User: The target is a DUF2795 domain-containing protein from Micromonosporaceae: MRFSPHFLKYLHPEIFPAQRDTLISAAIKAGAPDEVLEKLGAVDSQEEFTLRRLAQALAETRLSESR

The starting nanobody, numbered sequentially like the target, is: QVQLVETGGGLVQPGGSLRLSCTASGFISSAPSATWYRQAPGKQRELVAVIFSSRNSANYTDSVRGRFTISRDNTKNMVYLQMNSLKPEDTAVYYCNVGNSRSWGQGTQVTVSS

Predicted starting complex, target first:
């Protein structure tokens, strides 16, 4: 299985930091597929994510361990 | 270029219901994702709900989850927002959008007040 930060194609670094709903809106505007939008919907709605924190949060939901 | 018209707003008591409708016209090549936003006076426009283009799945801002339902009718290019258990904090102008359109309609006013 290949793991890559697929969401970076749709979320430019300059929008960070941002909360979940802002990230979803930006991803929709960039044409993100439903898979990406659904994963964004599952993160903490109240956290203000940096790019690194978002990548970590999405990785935690996809894999039980990763280094 | 897409043109958007929101209807169905009005004045309603707390606990009441409204159904908003969004008509999208102009060039729309396929059933894109559809989104409702709202803007209260003095606040930024915020996401309310999105329905994804290829499924029945949707996401909602926390304050409306369980009370609002987004839906669509692709044969008529219609998007709906069913709003139940309305609260005063839901008072805003509601806007729809489709796909990544940069066009906005005039919105429809929802006022929840006793």
């Amino acid at each position: 299985m290949r793991f890559s930060p697929h969401f970076l194609k749709y979320l430019h670094p300059e929008i960070f930091p941002a909360q979940r709903d802002t990230l979803i809106s930006a991803a929709i505007k960039a044409g993100a597929p439903d898979e990406v939008l659904e994963k964004l919907g599952a993160v903490d709605s109240q956290e203000e994510f940096t790019l690194r924190r978002l990548a970590q949060a999405l990785a935690e939901t996809r894999l039980s361990e990763s280094r | 270029q897409v043109q958007l018209v929101e209807t169905g707003g009005g004045l309603v008591q707390p606990g009441g219901s409204l159904r908003l409708s969004c008509t999208a016209s102009g060039f729309i090549s396929s059933a894109p994702s559809a989104t409702w936003y709202r803007q209260a006076p003095g606040k930024q426009r915020e996401l309310v709900a999105v329905i994804f283009s290829s499924r029945n799945s949707a996401n909602y801002t926390d304050s409306v989850r369980g009370r609002f339902t987004i839906s669509r009718d692709n044969t008529k290019n219609m998007v709906y927002l069913q709003m139940n258990s309305l609260k005063p904090e839901d008072t805003a102008v509601y806007y729809c959008n489709v796909g990544n359109s940069r066009s906005w309609g005039q919105g429809t006013q929802v006022t929840v007040s006793s």

Reply: All structures and binding outcomes here are computed, and none has been tested by experiment.

User: Does Gly99→Ser retain, exceed or fall short of the starting design's predicted binding?

Reply: It falls short. Gly99, in the binder's CDR3, only grazes target Ile28, and with serine the binder has no reliable placement. That faint contact does little to explain the loss.

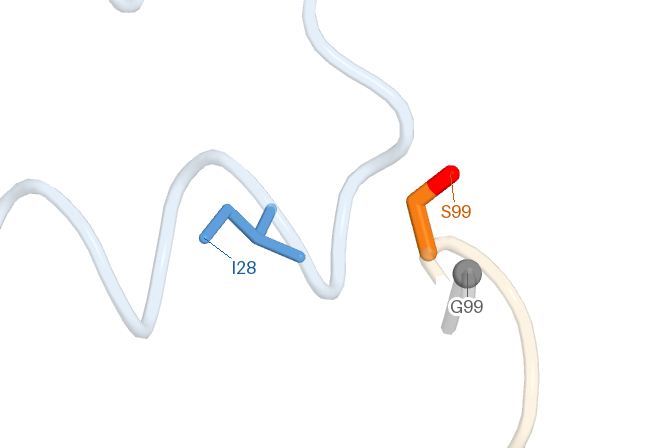
Gly99→Ser beside target Ile28, with the old residue gray, the new one orange and the target's residues blue. In every panel, a dashed line is a polar contact in that particular model; the description keeps to bonds found in a majority of the models.

User: True or false: Asn59→Phe changes predicted binding very little.

Reply: False; it improves. In CDR2, asparagine only skims target Arg20, Ile24 and Gly41, whereas phenylalanine rests against these and Asp21. Covering that patch with a nonpolar ring probably outweighs the lost hydrogen bond from binder Tyr60's backbone to target Arg20. This becomes the working design.

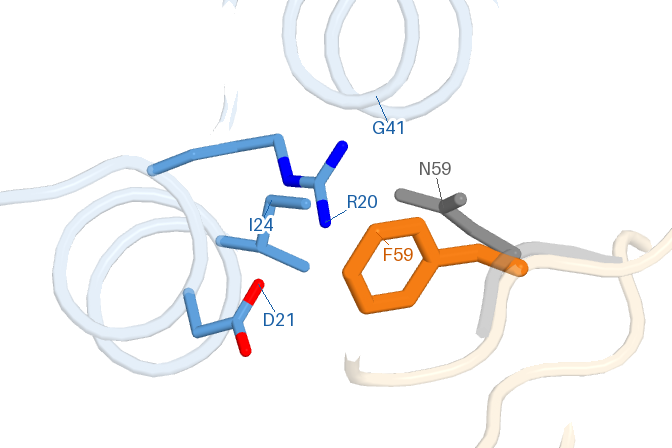
Asn59→Phe with target Arg20, Asp21, Ile24 and Gly41.

User: Would Ser53→Glu improve on the working design?

Reply: No, it is predicted to be a lateral change. This CDR2 serine hydrogen-bonds to target Asp34 through both backbone and side chain. Glutamate keeps the backbone bond, which may be the more important one, but puts like charges close together. Serine stays.

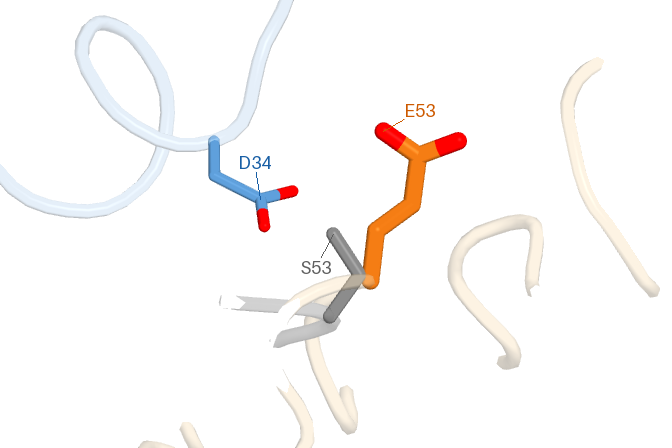
Ser53→Glu beside target Asp34.

User: How does Phe52→Asp affect affinity?

Reply: Predicted affinity drops sharply, with no credible bound arrangement. Phe52, in CDR2, lies against target Asp34, Leu37 and Glu38. Aspartate would remove the cover from the leucine and set a negative charge between acidic residues, both plausible causes.

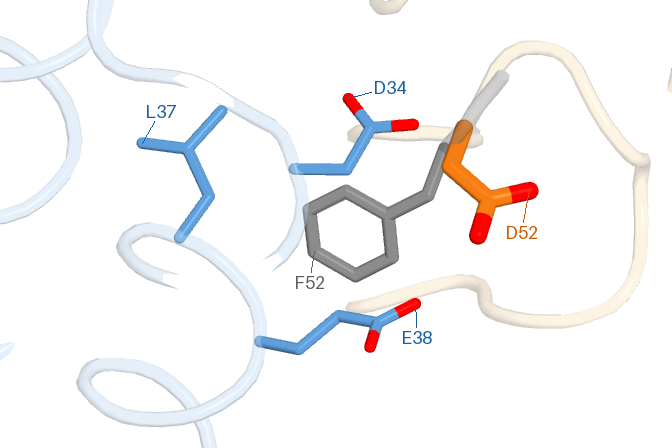
Phe52→Asp laid onto the earlier design's pose, with target Asp34, Leu37 and Glu38.

User: Does Phe52→Val/Ser53→Asp/Ser54→Asp match, beat or trail the working design?

Reply: It trails far behind in the prediction and cannot be placed with confidence. The changes shrink the side chain over target Leu37 and replace serines that hydrogen-bond to target Asp34 with acids. Repulsion is a reasonable suspect, though no single change can be blamed.

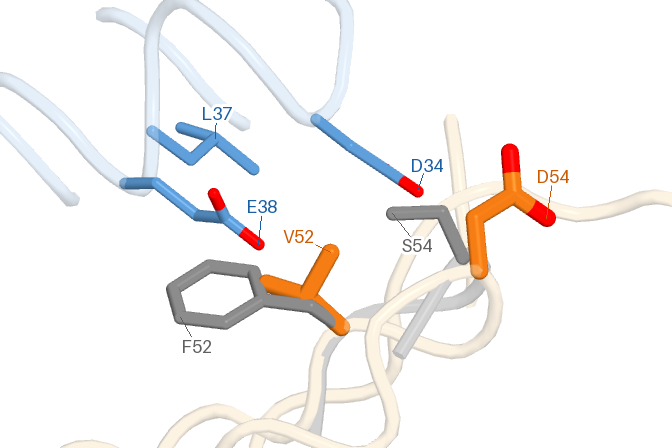
The Phe52→Val and Ser54→Asp changes, with target Asp34, Leu37 and Glu38.

User: True or false: Phe52→Val/Ser53→Lys/Gly99→Thr makes little difference to predicted binding.

Reply: True. Valine still meets target Asp34 and Leu37 but not Glu38, lysine merely brushes Asp34, and threonine lightly touches Ile28 and Gly31. Binder Phe59 trades target Arg20 and Ile24 for Leu37 and Glu38. Binder Tyr37 gains a hydrogen bond to target Ser25, while binder Asp62 loses its salt bridge to Arg20. Gains and losses seem to cancel, and the working design stands. Valine's tolerance here points toward the aspartates in the previous design.

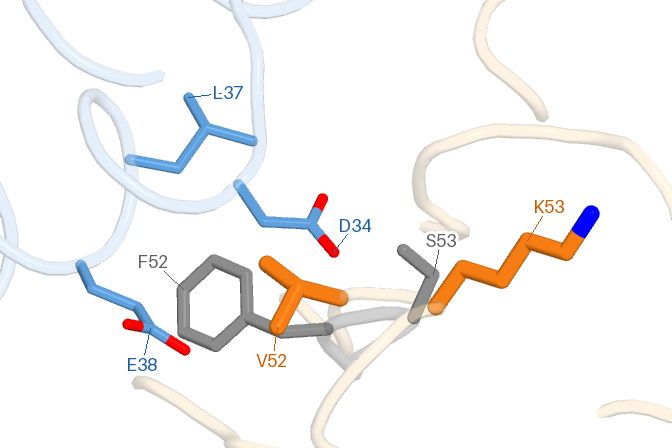
The Phe52→Val and Ser53→Lys changes, with target Asp34, Leu37 and Glu38.

User: Would switching to Gly99→Asn give a better binder?

Reply: No, a large predicted setback. Glycine's slight contact with target Ile28 gives way to an uncertain complex. Glycine may favor a useful CDR3 shape, but threonine was accommodated alongside other changes, so a simple lack of room is not the whole explanation.

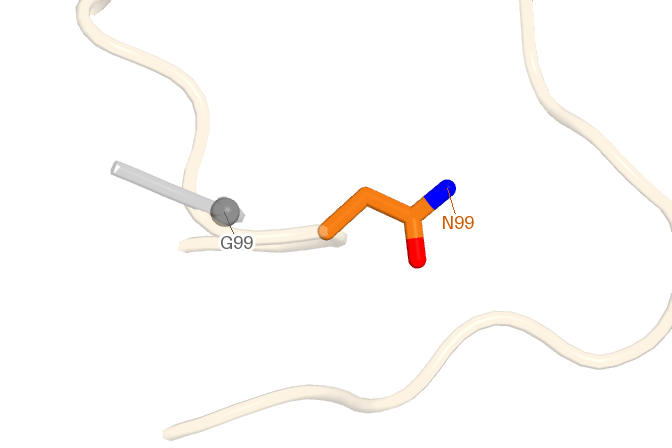
Gly99→Asn, with no target residue near enough to be drawn.

User: What does Ser33→Lys/Phe52→His/Ser57→Arg do to affinity?

Reply: Computed affinity falls steeply, and no convincing binding mode emerges. Ser33, in CDR1, had grazed target Asp34, Phe52 had covered Leu37, and Ser57, in CDR2, had hydrogen-bonded to Glu38. Positive charges might seem suited to these acids, but they do not compensate in this combination, which also makes position 52 more polar.

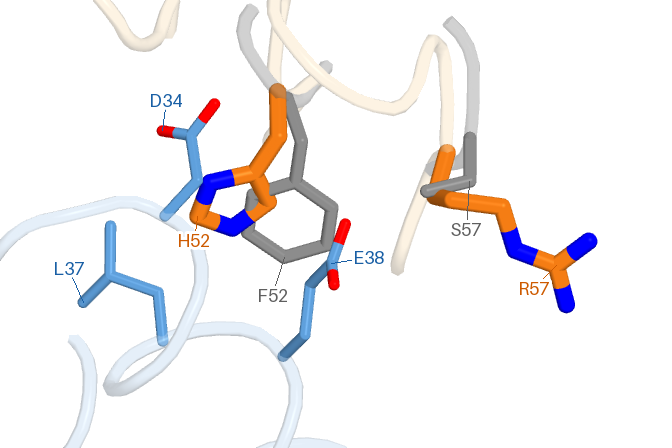
The Phe52→His and Ser57→Arg changes laid onto the earlier design's pose, with target Asp34, Leu37 and Glu38.

User: Does Phe59→Ser/Gly99→Arg/Asn100→Val keep, raise or lower predicted binding?

Reply: It lowers it. Serine only skims target Arg20 and Ile24, where phenylalanine fitted closely, and valine gives up Asn100's contact with target Lys29 and Gly31. Arginine hydrogen-bonds to target Ala32's backbone, but the binder shifts, and its Ser53 and Ser54 lose hydrogen bonds to Asp34. The new bond apparently cannot offset these losses.

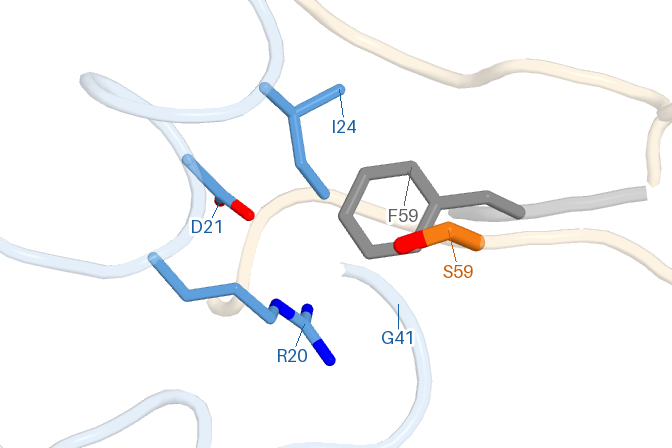
The Phe59→Ser change, with target Arg20, Asp21, Ile24 and Gly41.

User: True or false: Ser33→Asn leaves predicted binding much as it is.

Reply: False; it improves. Serine brushed only target Asp34, while asparagine also reaches Ile28, Ala32 and Leu37. It may fill the gap better, though these contacts are all light and binder Val50 loses its hold on Ile28. The working design now carries Asn33 and Phe59.

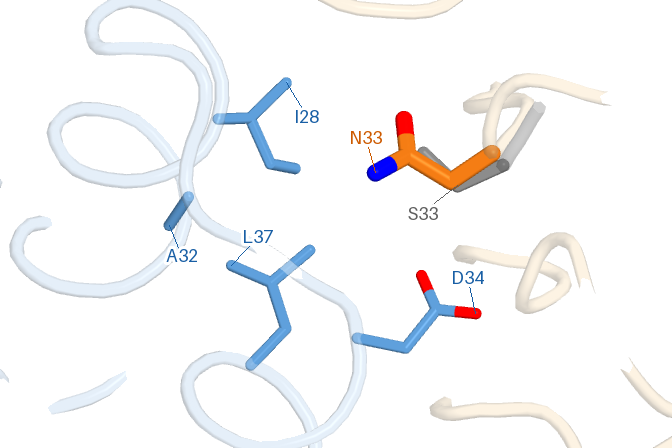
Ser33→Asn with target Ile28, Ala32, Asp34 and Leu37.

User: Would Thr35→Phe be a step up?

Reply: No, it is a major predicted setback, leaving no dependable fit. Thr35, in CDR1, sits at the edge of contact with target Ile28. A ring could suit isoleucine chemically, but is probably too bulky for this space.

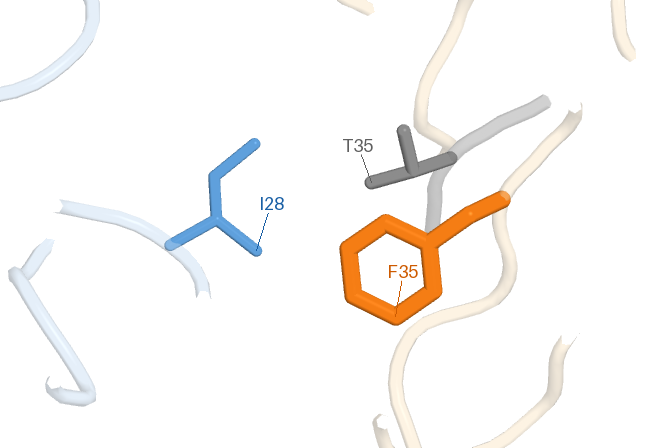
Thr35→Phe beside target Ile28.

User: Evaluate the effect of Phe52→Gln/Phe59→Gln/Gly99→Asp on affinity.

Reply: Modelled affinity decreases greatly, and the binder's position becomes uncertain. Polar amides replace the rings over target Leu37 and Ile24, and an acid replaces the glycine near Ile28. Losing nonpolar cover is a likely contributor, but the effects cannot be separated.

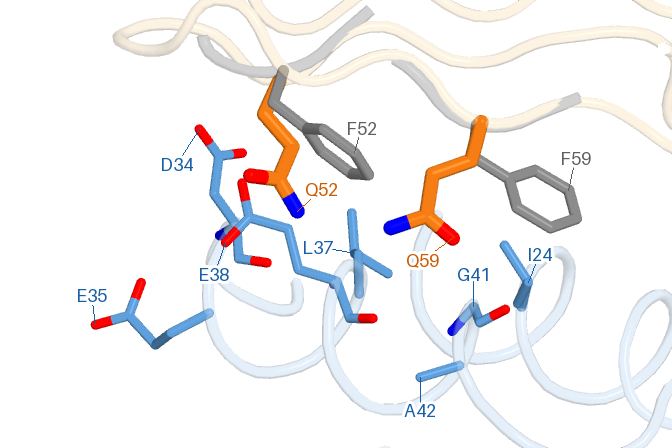
The Phe59→Gln and Phe52→Gln changes laid onto the earlier design's pose, with target residues including Ile24, Asp34, Leu37, Glu38 and Gly41.

User: With Asn33 present, does Ser53→Glu retain, exceed or fall short of the working design's binding?

Reply: It is predicted to retain it. Position 53 again keeps only its backbone bond to target Asp34. Binder Ser54 loses its backbone bond to that residue, but Asn33 gains a hydrogen bond there, and binder Asp62 gains one to target Gln46. Asp34's partners seem able to stand in for each other. Serine is kept.

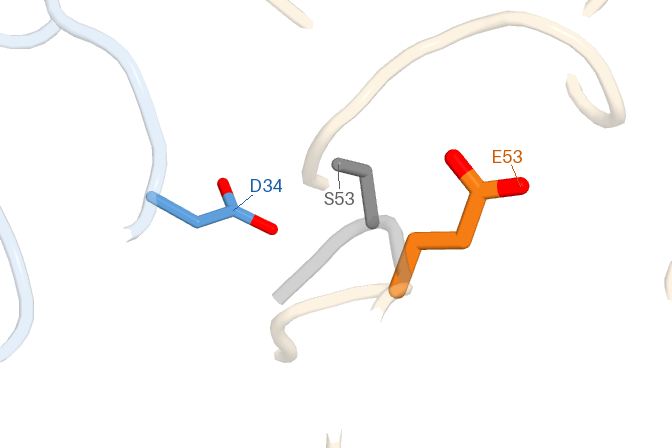
Ser53→Glu next to target Asp34.

User: True or false: Arg55→Glu hardly alters predicted binding.

Reply: True. This CDR2 arginine forms a salt bridge with target Glu38, while glutamate makes no lasting contact. The bridge seems to contribute little, as is common when water competes for charged groups. The working design is unchanged.

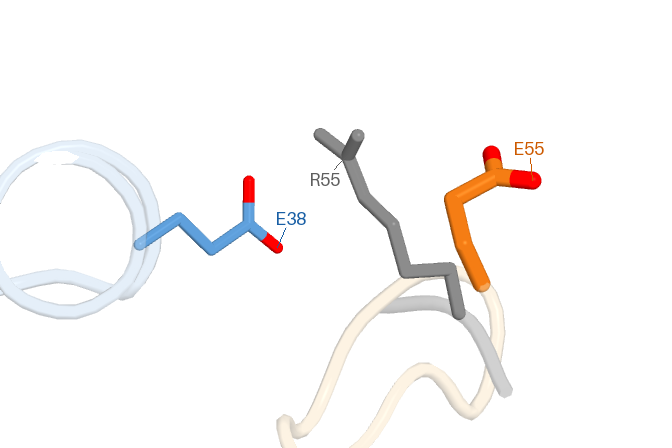
Arg55→Glu with target Glu38.

User: Would swapping in Ser54→Asn help?

Reply: No, the prediction is about level. Serine's backbone hydrogen bond to target Asp34 gives way to glancing contacts with Asp34 and Glu38. Binder Ser53 still holds Asp34, which may make that bond dispensable. The change is not kept.

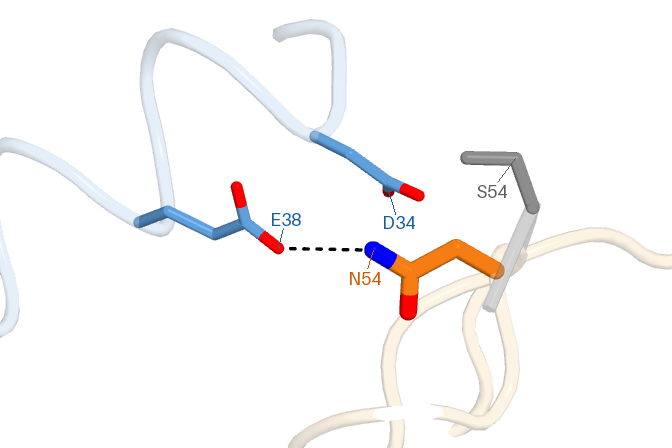
Ser54→Asn with target Asp34 and Glu38.

User: What is the effect of Arg55→Gly/Phe59→Ile/Arg102→Pro on affinity?

Reply: Predicted affinity increases. Glycine gives up the salt bridge to target Glu38, and isoleucine stays against target Ile24 and Gly41 while leaving Arg20. Position 102, in CDR3, has no persistent target contact before or after. Binder Asn33 now hydrogen-bonds to Asp34, Val50 regains Ile28, and Tyr60's backbone bonds to Arg20 again, although Ser54's backbone bond to Asp34 and Asp62's salt bridge to Arg20 are lost. The binder may seat better overall, but no one change can take the credit. All three enter the working design.

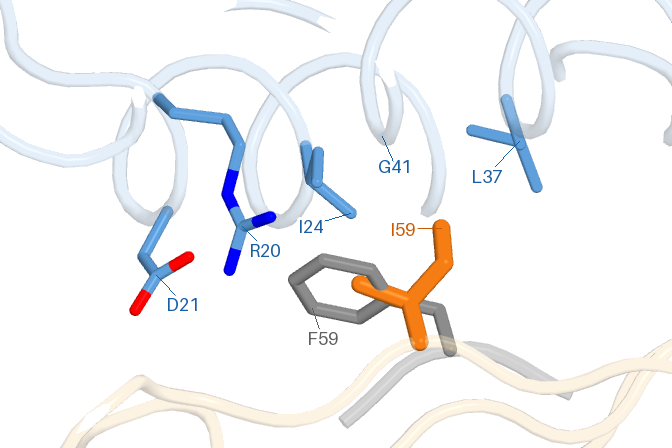
The Phe59→Ile change, with target Arg20, Asp21, Ile24, Leu37 and Gly41.

User: Does Thr35→Asp equal, surpass or fall below the working design?

Reply: It falls below it in predicted binding. Aspartate grazes target Ile28 just as threonine does, but binder Asn33 loses its hydrogen bond to target Asp34. A charge beside a nonpolar residue is probably costly and may disturb the neighboring contacts.

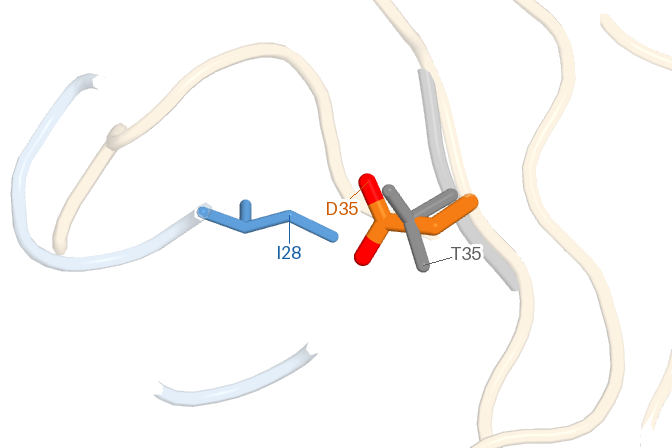
Thr35→Asp beside target Ile28.

User: True or false: Asn33→Tyr has little effect on predicted binding.

Reply: False; it deteriorates. Tyrosine presses against target Ile28, Asp34 and Leu37 and hydrogen-bonds to Ala32's backbone. However, asparagine's hydrogen bond to Asp34 goes, as does binder Val50's contact with Ile28. The ring may crowd the site, so broader contact need not mean a better fit.

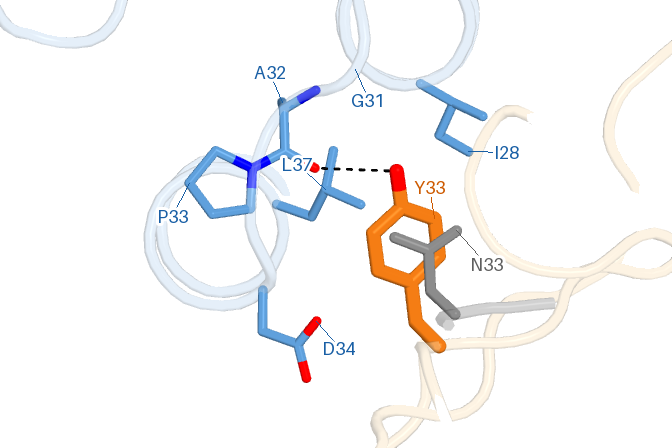
Asn33→Tyr with target Ile28, Gly31, Ala32, Pro33, Asp34 and Leu37.

User: Would Phe52→Ile improve the working design?

Reply: No, it is a sideways move in the prediction. Isoleucine meets target Asp34, Leu37 and Glu38 as phenylalanine does, while binder Asn33 trades its Asp34 hydrogen bond for contact with Leu37. Nonpolar bulk appears to matter here more than aromaticity. Phenylalanine stays.

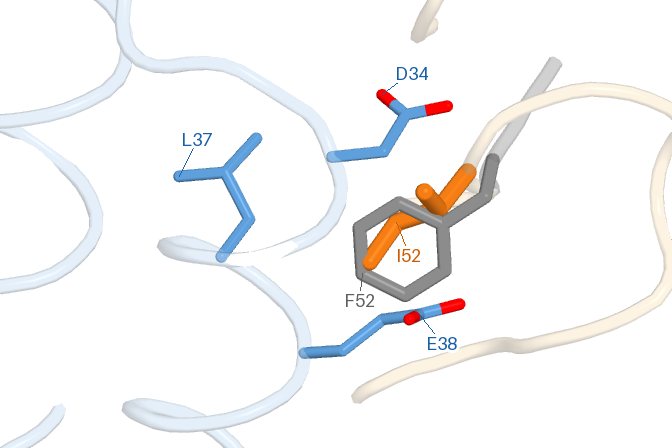
Phe52→Ile with target Asp34, Leu37 and Glu38.

User: Which design is best overall?

Reply: The one carrying Ser33→Asn/Arg55→Gly/Asn59→Ile/Arg102→Pro relative to the start. It is predicted to bind far better than the starting design, with a confidently modelled interface.

Its sequence is: QVQLVETGGGLVQPGGSLRLSCTASGFISSAPNATWYRQAPGKQRELVAVIFSSGNSAIYTDSVRGRFTISRDNTKNMVYLQMNSLKPEDTAVYYCNVGNSPSWGQGTQVTVSS

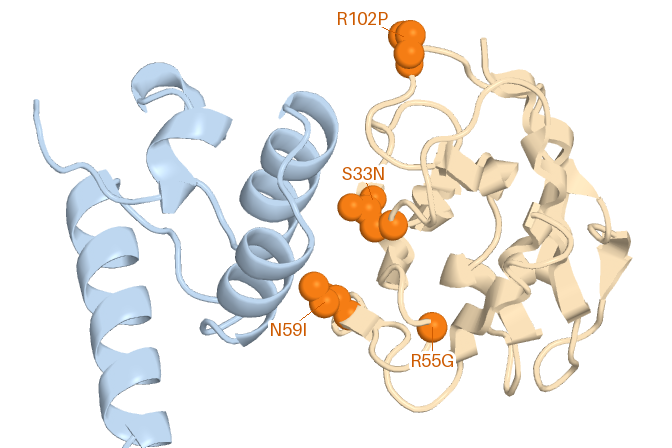
The final complex, with the target pale blue, the binder pale orange and side chains that differ from the start as orange spheres.

User: What does this target want from a binder?

Reply: The predictions favor nonpolar cover for its helices: phenylalanine or isoleucine at binder position 52 over target Leu37, and at 59 over Ile24 and Gly41. Binder Leu47 and Val50, never varied, extend this cover across Ile24 and Ile28.

Around it, they favor modest polar groups, with binder Asn33 and Ser53 bonding to target Asp34 and Ser57 to Glu38. Framework residues Tyr60, Thr61 and Asp62 bond to target Arg20, Asp21, Ser45 and Gln46, and binder Asn100 rests against Lys29 and Gly31. Binder positions 53 to 55 tolerate the single changes tried, and the salt bridge from 55 appears unnecessary.

The predictions disfavor aspartate at binder position 52, a large ring or an acid at 35, tyrosine at 33, and serine or asparagine in place of Gly99. Combinations that crowd acids near target Asp34 or make position 52 or 59 polar also fare poorly.